# Shaping a minibinder against a C4-type zinc ribbon domain-containing protein

The target is a C4-type zinc ribbon domain-containing protein, or possibly one domain of it. Its site is a helical surface mixing charged, polar and hydrophobic side chains.

Target sequence: MWEGLEQLIQLQQLDLVIGKKDVAAKAIPAQIQSLEEDLKRAKAALDKAKTQADMLQKERRDKERVLEDLTQNLKKRQARLFEVKKNEEYTAVLKEIEVHREKISVLEEEILILFDKIEEAGRILKAAEAEFKREEAEFQRARATKEAELMALEGDLVALQRTRQARARAVAASLYQTYTRLLKSRGGLAVAEVKVERRKVKALGSSEDREETVASCSGCYVALPPQAYNEVRRNERLMTCENCQRILYYKG

Starting 64-residue binder: MDREQLERMIRIFARRILNLPSPEDRERLYQKVKKVFSRYFPSEEEFERYFERLYEEVEEELRQ

Co-folded model of the target and the binder:
Amino acid sequence: MWEGLEQLIQLQQLDLVIGKKDVAAKAIPAQIQSLEEDLKRAKAALDKAKTQADMLQKERRDKERVLEDLTQNLKKRQARLFEVKKNEEYTAVLKEIEVHREKISVLEEEILILFDKIEEAGRILKAAEAEFKREEAEFQRARATKEAELMALEGDLVALQRTRQARARAVAASLYQTYTRLLKSRGGLAVAEVKVERRKVKALGSSEDREETVASCSGCYVALPPQAYNEVRRNERLMTCENCQRILYYKG
Amino acid sequence: MDREQLERMIRIFARRILNLPSPEDRERLYQKVKKVFSRYFPSEEEFERYFERLYEEVEEELRQ
């Protein structure tokens, strides 16, 4: 294998590692953001439960005040019943007392129902608090792991880029220019191994099968003409795939 | 819930029960009050003892 081809094979192996690490590093900020969004949803659910519990407690306090007021008003009307001397007024005050008693009874029942709702809201709030604490702890661990992974990838990339720079300087300028053009245009695979298979095929004018060697570019999977395959096997000069223009090599 | 608020509400219902004329109505309301408020006590028995003491206090206050 001539020196320029070996240099490109080694450079591409390095570029593949760099590319994988770069993609992984670039994905981490979005992964952290996704974790933050999960935590925000848990926080919103907790805040909703808190608001509901607070609203029910306010409603209870408001109804308690109304009950106190109605109770005092009832006492005043009961006292007035003792002071009234006319039958018509007495009957009117009795009717007012009965109306107030009914209002008090309805409100008492509403308050007891409201305590049931407060109990339920309390259970929901407790569950939401526990869930948020679990989610927050999980978030902190996952974020720390992702941040450590990013730091390691960034350190690796700095070191690999220095190695790449040294390797690239050793490559002949025209060969390096061809490599970088192909790397960009061929999705990060500029140098492709020739893959060889043995298959049985039917020979023309014969009923018997024969084995035929089929060689193909590992970058585009198109078969090579036999003459091109024989030349690539020598590894003596620059050979390119007729379909994709990738630089070809044979390793056996 | 604030302990003072809880105790004040239980006292309100104790007064209400005392003022109901029917033993059946008093028992009915007491069972509703127990169902709701016993949750805030270590046990139903703890609530029952608390309520019994409170009921006696309120009953004495109403005689005065």

All structures and binding effects here are computed, not measured. Each step makes its swaps on the current lead, the best design so far.

## Step 1: M9W, R16H, N19L

Problem: Does the M9W, R16H, N19L variant show enhanced affinity over the starting design?

Solution: Yes, predicted affinity is enhanced, and it becomes the current lead. The start has no reliable binding mode. Now, on the binder's first helix, Trp9 rests against target Arg60, Glu64, Leu67, Ile111 and Phe115, while His16 hydrogen-bonds to target Glu108. Leu19 makes no lasting contact. A broad ring plausibly suits this partly hydrophobic patch, though no swap is tested alone.

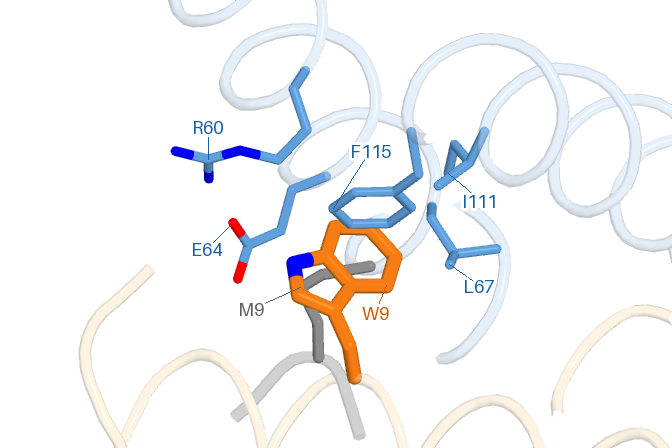
M9W, old side chain gray and new orange, with target Arg60, Glu64, Leu67, Ile111 and Phe115 in blue. In every panel, a dashed line is a polar contact in that particular model; only those that persist from model to model count as bonds in the text.

## Step 2: Q5E, Y40E

Problem: How does the Q5E, Y40E variant stack up against the current lead?

Solution: Far ahead in predicted binding, so both swaps stay. Gln5 only grazes target Arg60, whereas Glu5 forms a salt bridge with it, despite the nearby negative charge of target Glu64. On the binder's second helix, Glu40 gives up Tyr40's faint touch on target Glu119. The bridge may explain the gain, but either swap could contribute.

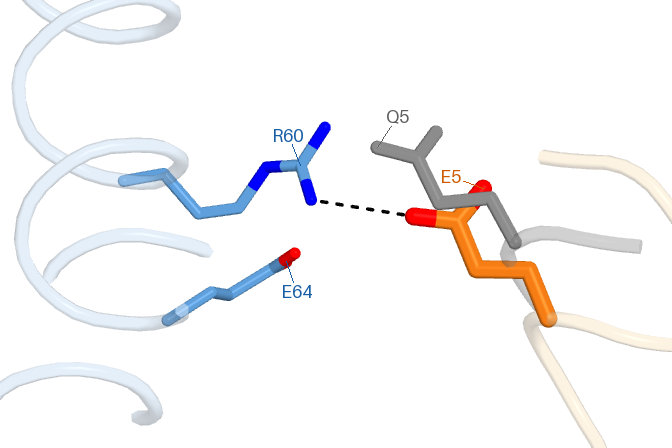
Q5E beside target Arg60 and Glu64.

## Step 3: W9Y, F37L

Problem: Are W9Y and F37L likely to reinforce the interaction?

Solution: No, it is predicted to be badly undermined, and no dependable placement emerges. In the lead, Trp9 and Phe37 both press on target Phe115, and Trp9 hydrogen-bonds to target Glu64. Smaller replacements may leave that surface poorly covered.

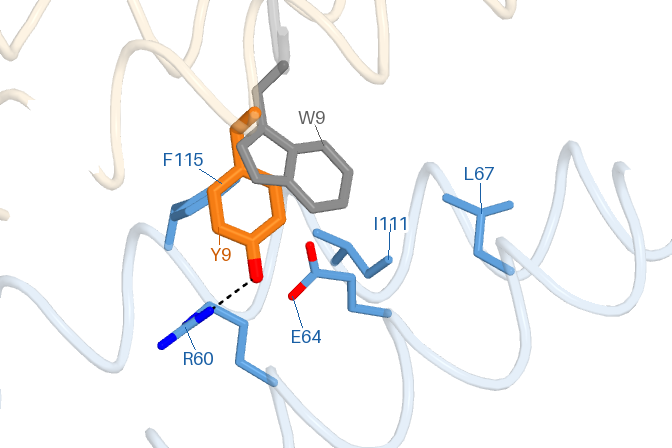
W9Y near target Glu64, Leu67, Ile111 and Phe115.

## Step 4: W9E, R15Y, R39K

Problem: How does predicted affinity change with W9E, R15Y and R39K?

Solution: It falls sharply, and the binder's position becomes uncertain. Glu9 would put a negative charge beside target Glu64 and its hydrophobic neighbours. Lys39 might preserve Arg39's salt bridge to target Asp116, and Arg15 has no stable contact to lose, so suspicion falls mainly on Glu9.

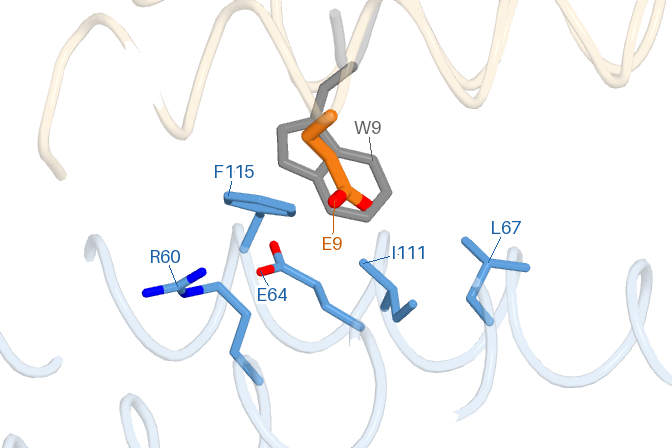
W9E near target Arg60, Glu64 and Phe115.

## Step 5: D2S, W9A, I12M

Problem: Were the binder to carry D2S, W9A and I12M, how would it fare?

Solution: Worse than the current lead, by prediction. Ala9 keeps only target Phe115 among tryptophan's partners, probably for lack of reach. The binder shifts, and Met12 meets target Glu64 where Ile12 meets Glu108. Binder loop position 2 stays free of the target.

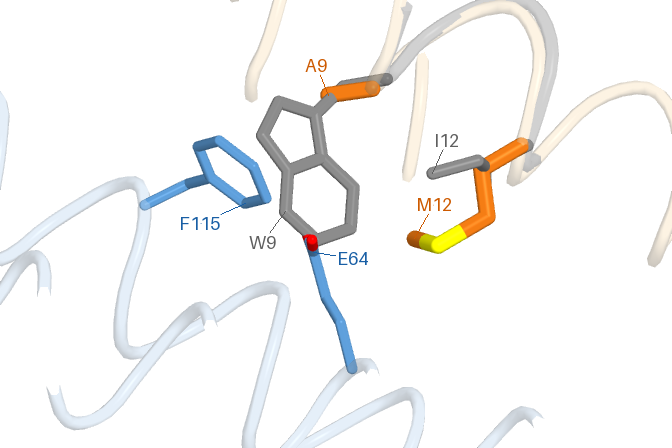
W9A and I12M with target Glu64 and Phe115, the old binder overlaid on the new pose.

## Step 6: L29N, F37L

Problem: Would we regret ordering L29N with F37L?

Solution: Probably, since modelled binding gets worse. Leu29 brushes target Glu109 and Leu112, while polar Asn29 brushes Ser105. Leu37 still reaches target Phe115, but binder His16 loses its hydrogen bond to target Ser105. Since F37L also appears in step 3, the milder loss here hints that Tyr9 does harm there.

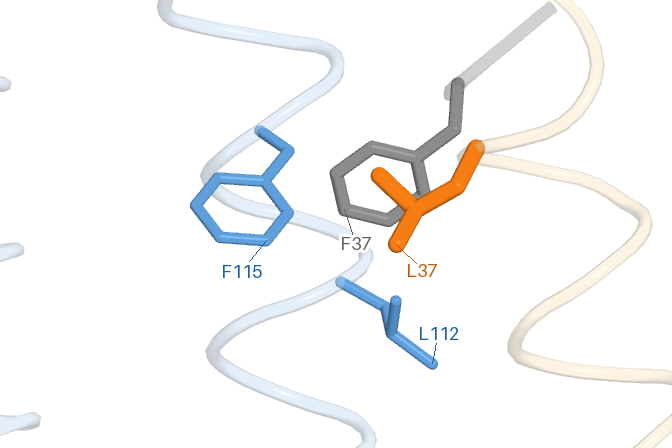
F37L beside target Leu112 and Phe115.

## Step 7: I12S, L29S

Problem: Does the I12S, L29S variant show enhanced affinity?

Solution: No, predicted affinity is greatly diminished, with no convincing complex. In the lead, Ile12 leans on target Glu108 and Leu29 skims target Leu112. Small, polar serines may weaken both this packing and the binder's own helices.

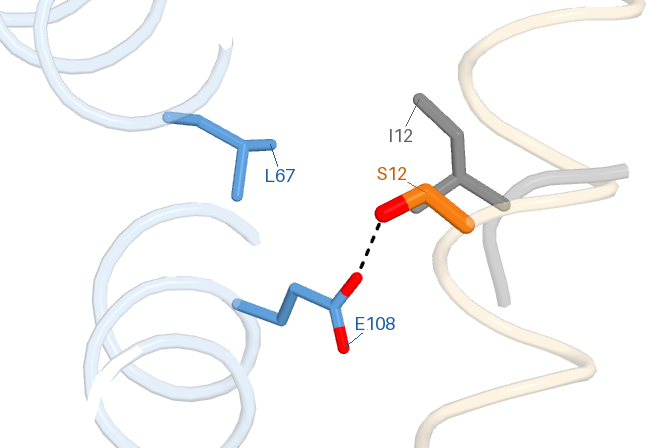
I12S beside target Leu67 and Glu108.

## Step 8: V33W, R39N

Problem: How does the V33W, R39N variant compare with the current lead?

Solution: It is predicted to lie far behind, with no trustworthy fit. Val33 sits against target Leu112, where tryptophan may be too bulky. Neutral Asn39 also cannot replace Arg39's salt bridge to target Asp116.

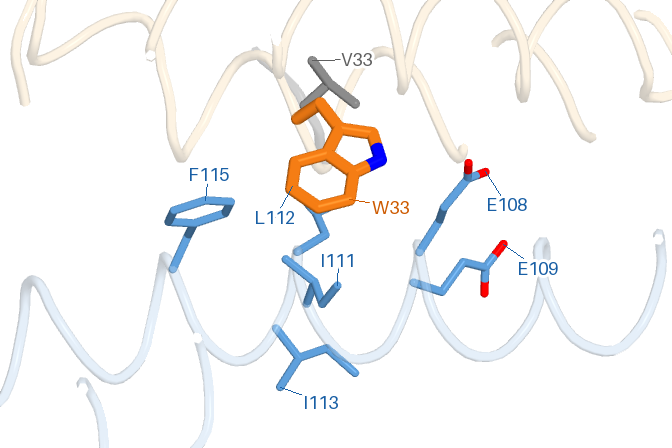
V33W near target Glu109, Leu112 and Phe115, the variant overlaid on the earlier pose.

## Step 9: E5D, V33F

Problem: Is the interaction likely to be reinforced by E5D and V33F?

Solution: No, it is expected to weaken. Asp5 keeps the charge but loses the bridge to target Arg60, presumably because it is shorter. Phe33, though larger than valine, only grazes target Leu112, so bulk need not improve packing.

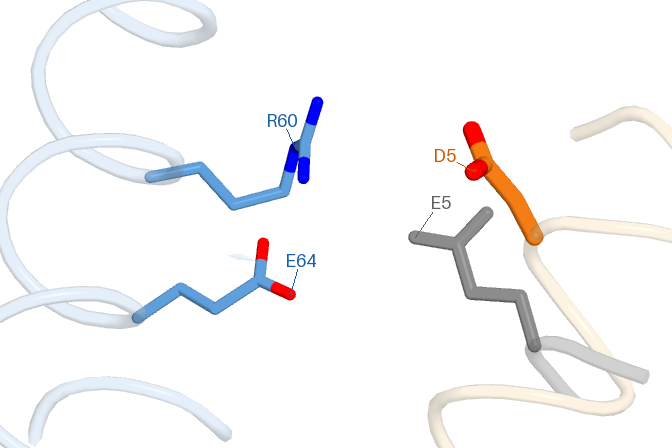
E5D beside target Arg60 and Glu64.

## Step 10: W9E, R26K, R39K

Problem: What happens to predicted affinity with W9E, R26K and R39K?

Solution: It drops steeply, leaving no clear binding mode. Binder Arg26 has no regular target partner, and both lysines conserve charge. As in step 4, trading Trp9's packed ring for a carboxylate is the likeliest cause, although R39K accompanies it both times.

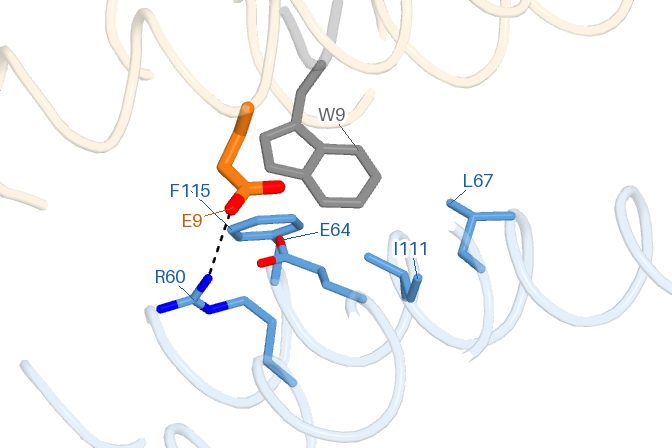
W9E near target Glu64, Leu67 and Ile111.

## Step 11: V33M, V36K

Problem: How would a binder carrying V33M and V36K fare?

Solution: Far worse in the prediction, which cannot place it reliably. Both valines touch target Leu112, and Val36 also meets target Phe115 and Asp116. Lys36 could in principle pair with Asp116, but burying its charge against hydrophobic residues may cost more. The longer Met33 may add crowding.

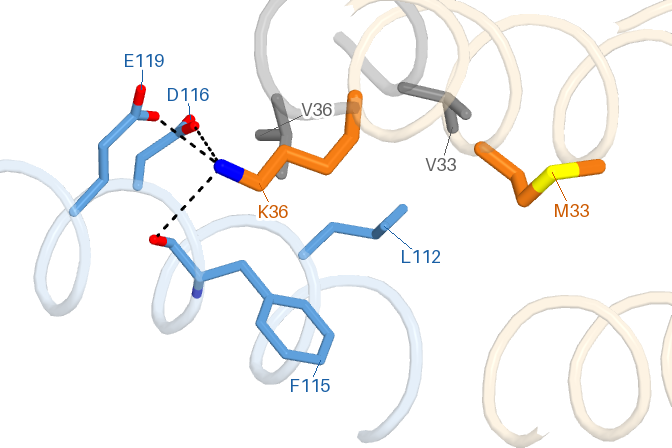
V36K and V33M near target Leu112, Phe115 and Asp116.

## Step 12: W9Y, R39K, L62M

Problem: Is W9Y with R39K and L62M an order we would regret?

Solution: Probably, as computed binding is much worse and the docking unresolved. Leu62, on the binder's third helix, makes no sustained target contact, and Lys39 keeps Arg39's charge. Alongside step 3, this suggests tyrosine cannot reproduce Trp9's fit, though R39K is not cleared.

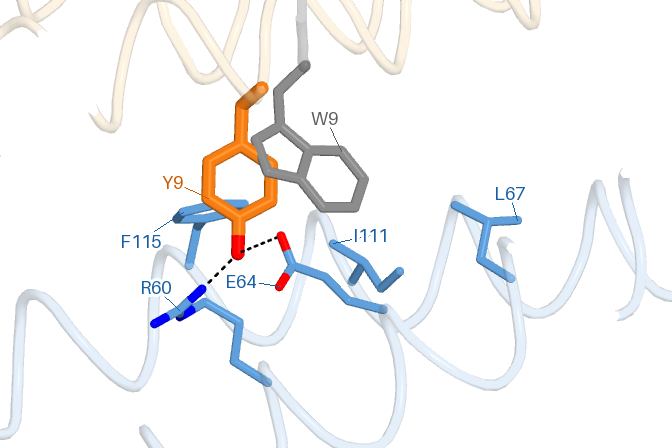
W9Y near target Arg60, Ile111 and Phe115.

## Step 13: K35R, F37E

Problem: Do K35R and F37E enhance affinity?

Solution: No, predicted affinity is much diminished, and no credible arrangement appears. Arg35 could plausibly retain Lys35's salt bridge to target Asp116. Glu37 looks more damaging, replacing the ring against target Phe115 with a charge near an acidic stretch.

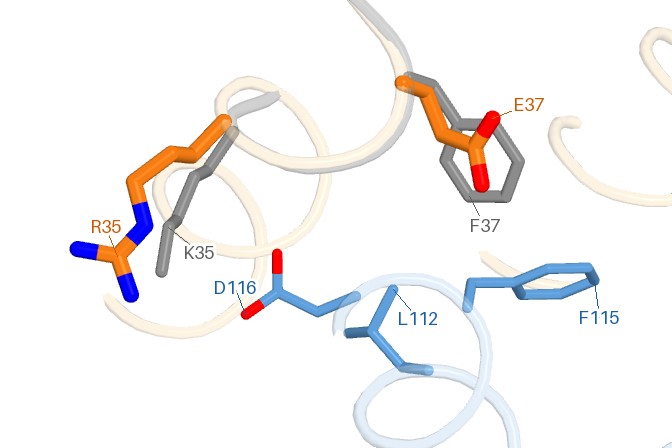
K35R and F37E with target Leu112, Phe115 and Asp116, the variant overlaid on the earlier pose.

## Step 14: W9V, I12R, H16S

Problem: Where does the W9V, I12R, H16S variant stand against the current lead?

Solution: Far behind in modelled binding. The binder shifts, and Val9 lacks tryptophan's contacts with target Leu67 and Ile111. Ser16 keeps the hydrogen bond to target Glu108 but not Ser105. Arg12 gains a salt bridge to target Glu68, apparently too little compensation.

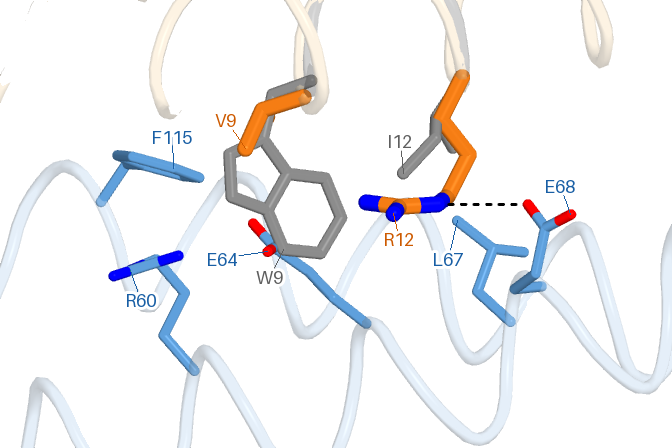
W9V and I12R with target Glu64, Leu67, Glu68 and Phe115, the old binder overlaid on the new pose.

## Step 15: E5R, H16Q

Problem: Are E5R and H16Q likely to strengthen the interaction?

Solution: No, it is predicted to weaken. Arg5 sets a positive charge beside target Arg60, where Glu5 forms a bridge. Gln16 hydrogen-bonds to target Glu108 but drops histidine's bond to Ser105. Either change could matter.

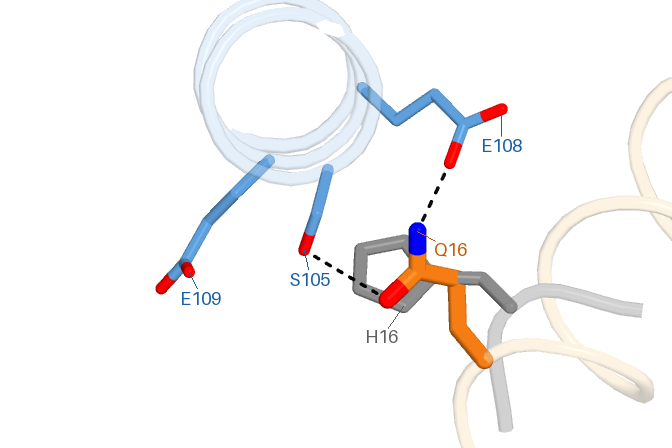
H16Q beside target Ser105, Glu108 and Glu109.

## Step 16: I12F, P21E

Problem: How does predicted affinity respond to I12F and P21E?

Solution: It rises, and this variant becomes the current lead. Where Ile12 touches target Glu108, Phe12 lies against Glu64, Leu67 and Ile111. Loop residue Glu21, unlike Pro21, just reaches target Lys75 and Gln78. The binder shifts, with Trp9 leaving target Glu64 and Leu67 for Arg60, and Glu5 hydrogen-bonding to target Gln57. Fuller hydrophobic coverage is a plausible cause, though the swaps are not separated.

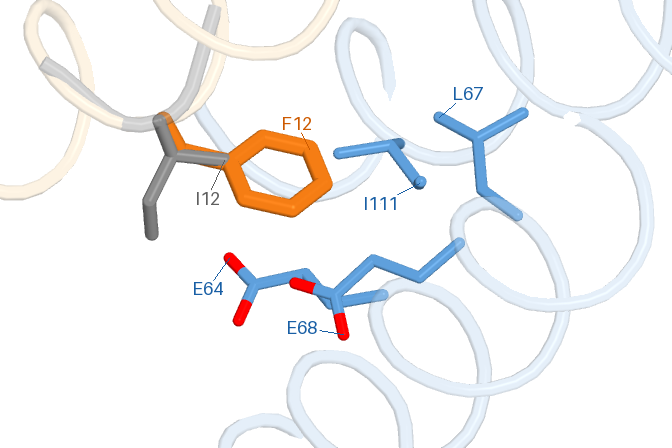
I12F with target Glu64, Leu67 and Ile111, the old binder overlaid on the new pose.

## What this target wants

The best design carries Q5E, M9W, I12F, R16H, N19L, P21E and Y40E. Its interface is confidently modelled, and it is predicted to bind far better than the start.

Final sequence: MDREELERWIRFFARHILLLESPEDRERLYQKVKKVFSREFPSEEEFERYFERLYEEVEEELRQ

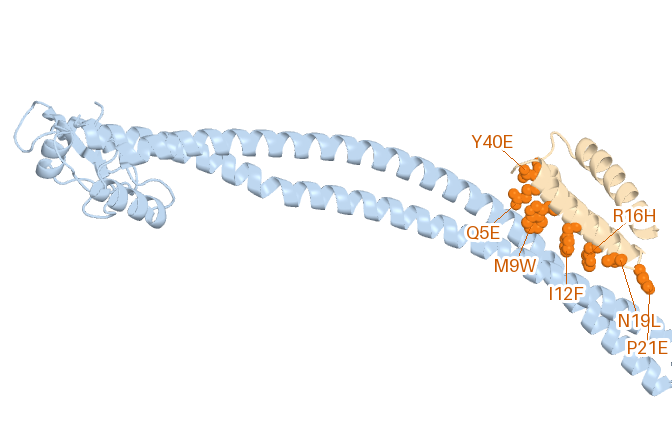
The final complex, target pale blue and binder pale orange, with side chains changed from the start as orange spheres.

The predictions favor large aromatics at binder positions 9 and 12, with Trp9 and Phe12 together covering target Leu67, Ile111, Leu114, Phe115 and Ile118. On the second helix, they favor compact valines at 33 and 36 and phenylalanine at 37, the latter two meeting target Leu112 and Phe115. Polar partners surround this core: binder Glu5 with target Gln57 (earlier Arg60), His16 with Thr71 and Glu108, and Arg39 with Asp116.

Because the swaps come in groups, individual preferences remain inferences. The predictions argue against shrinking binder Trp9, enlarging Val33, making Leu29 polar, shortening Glu5 or reversing its charge, and putting charges at 9, 36 or 37.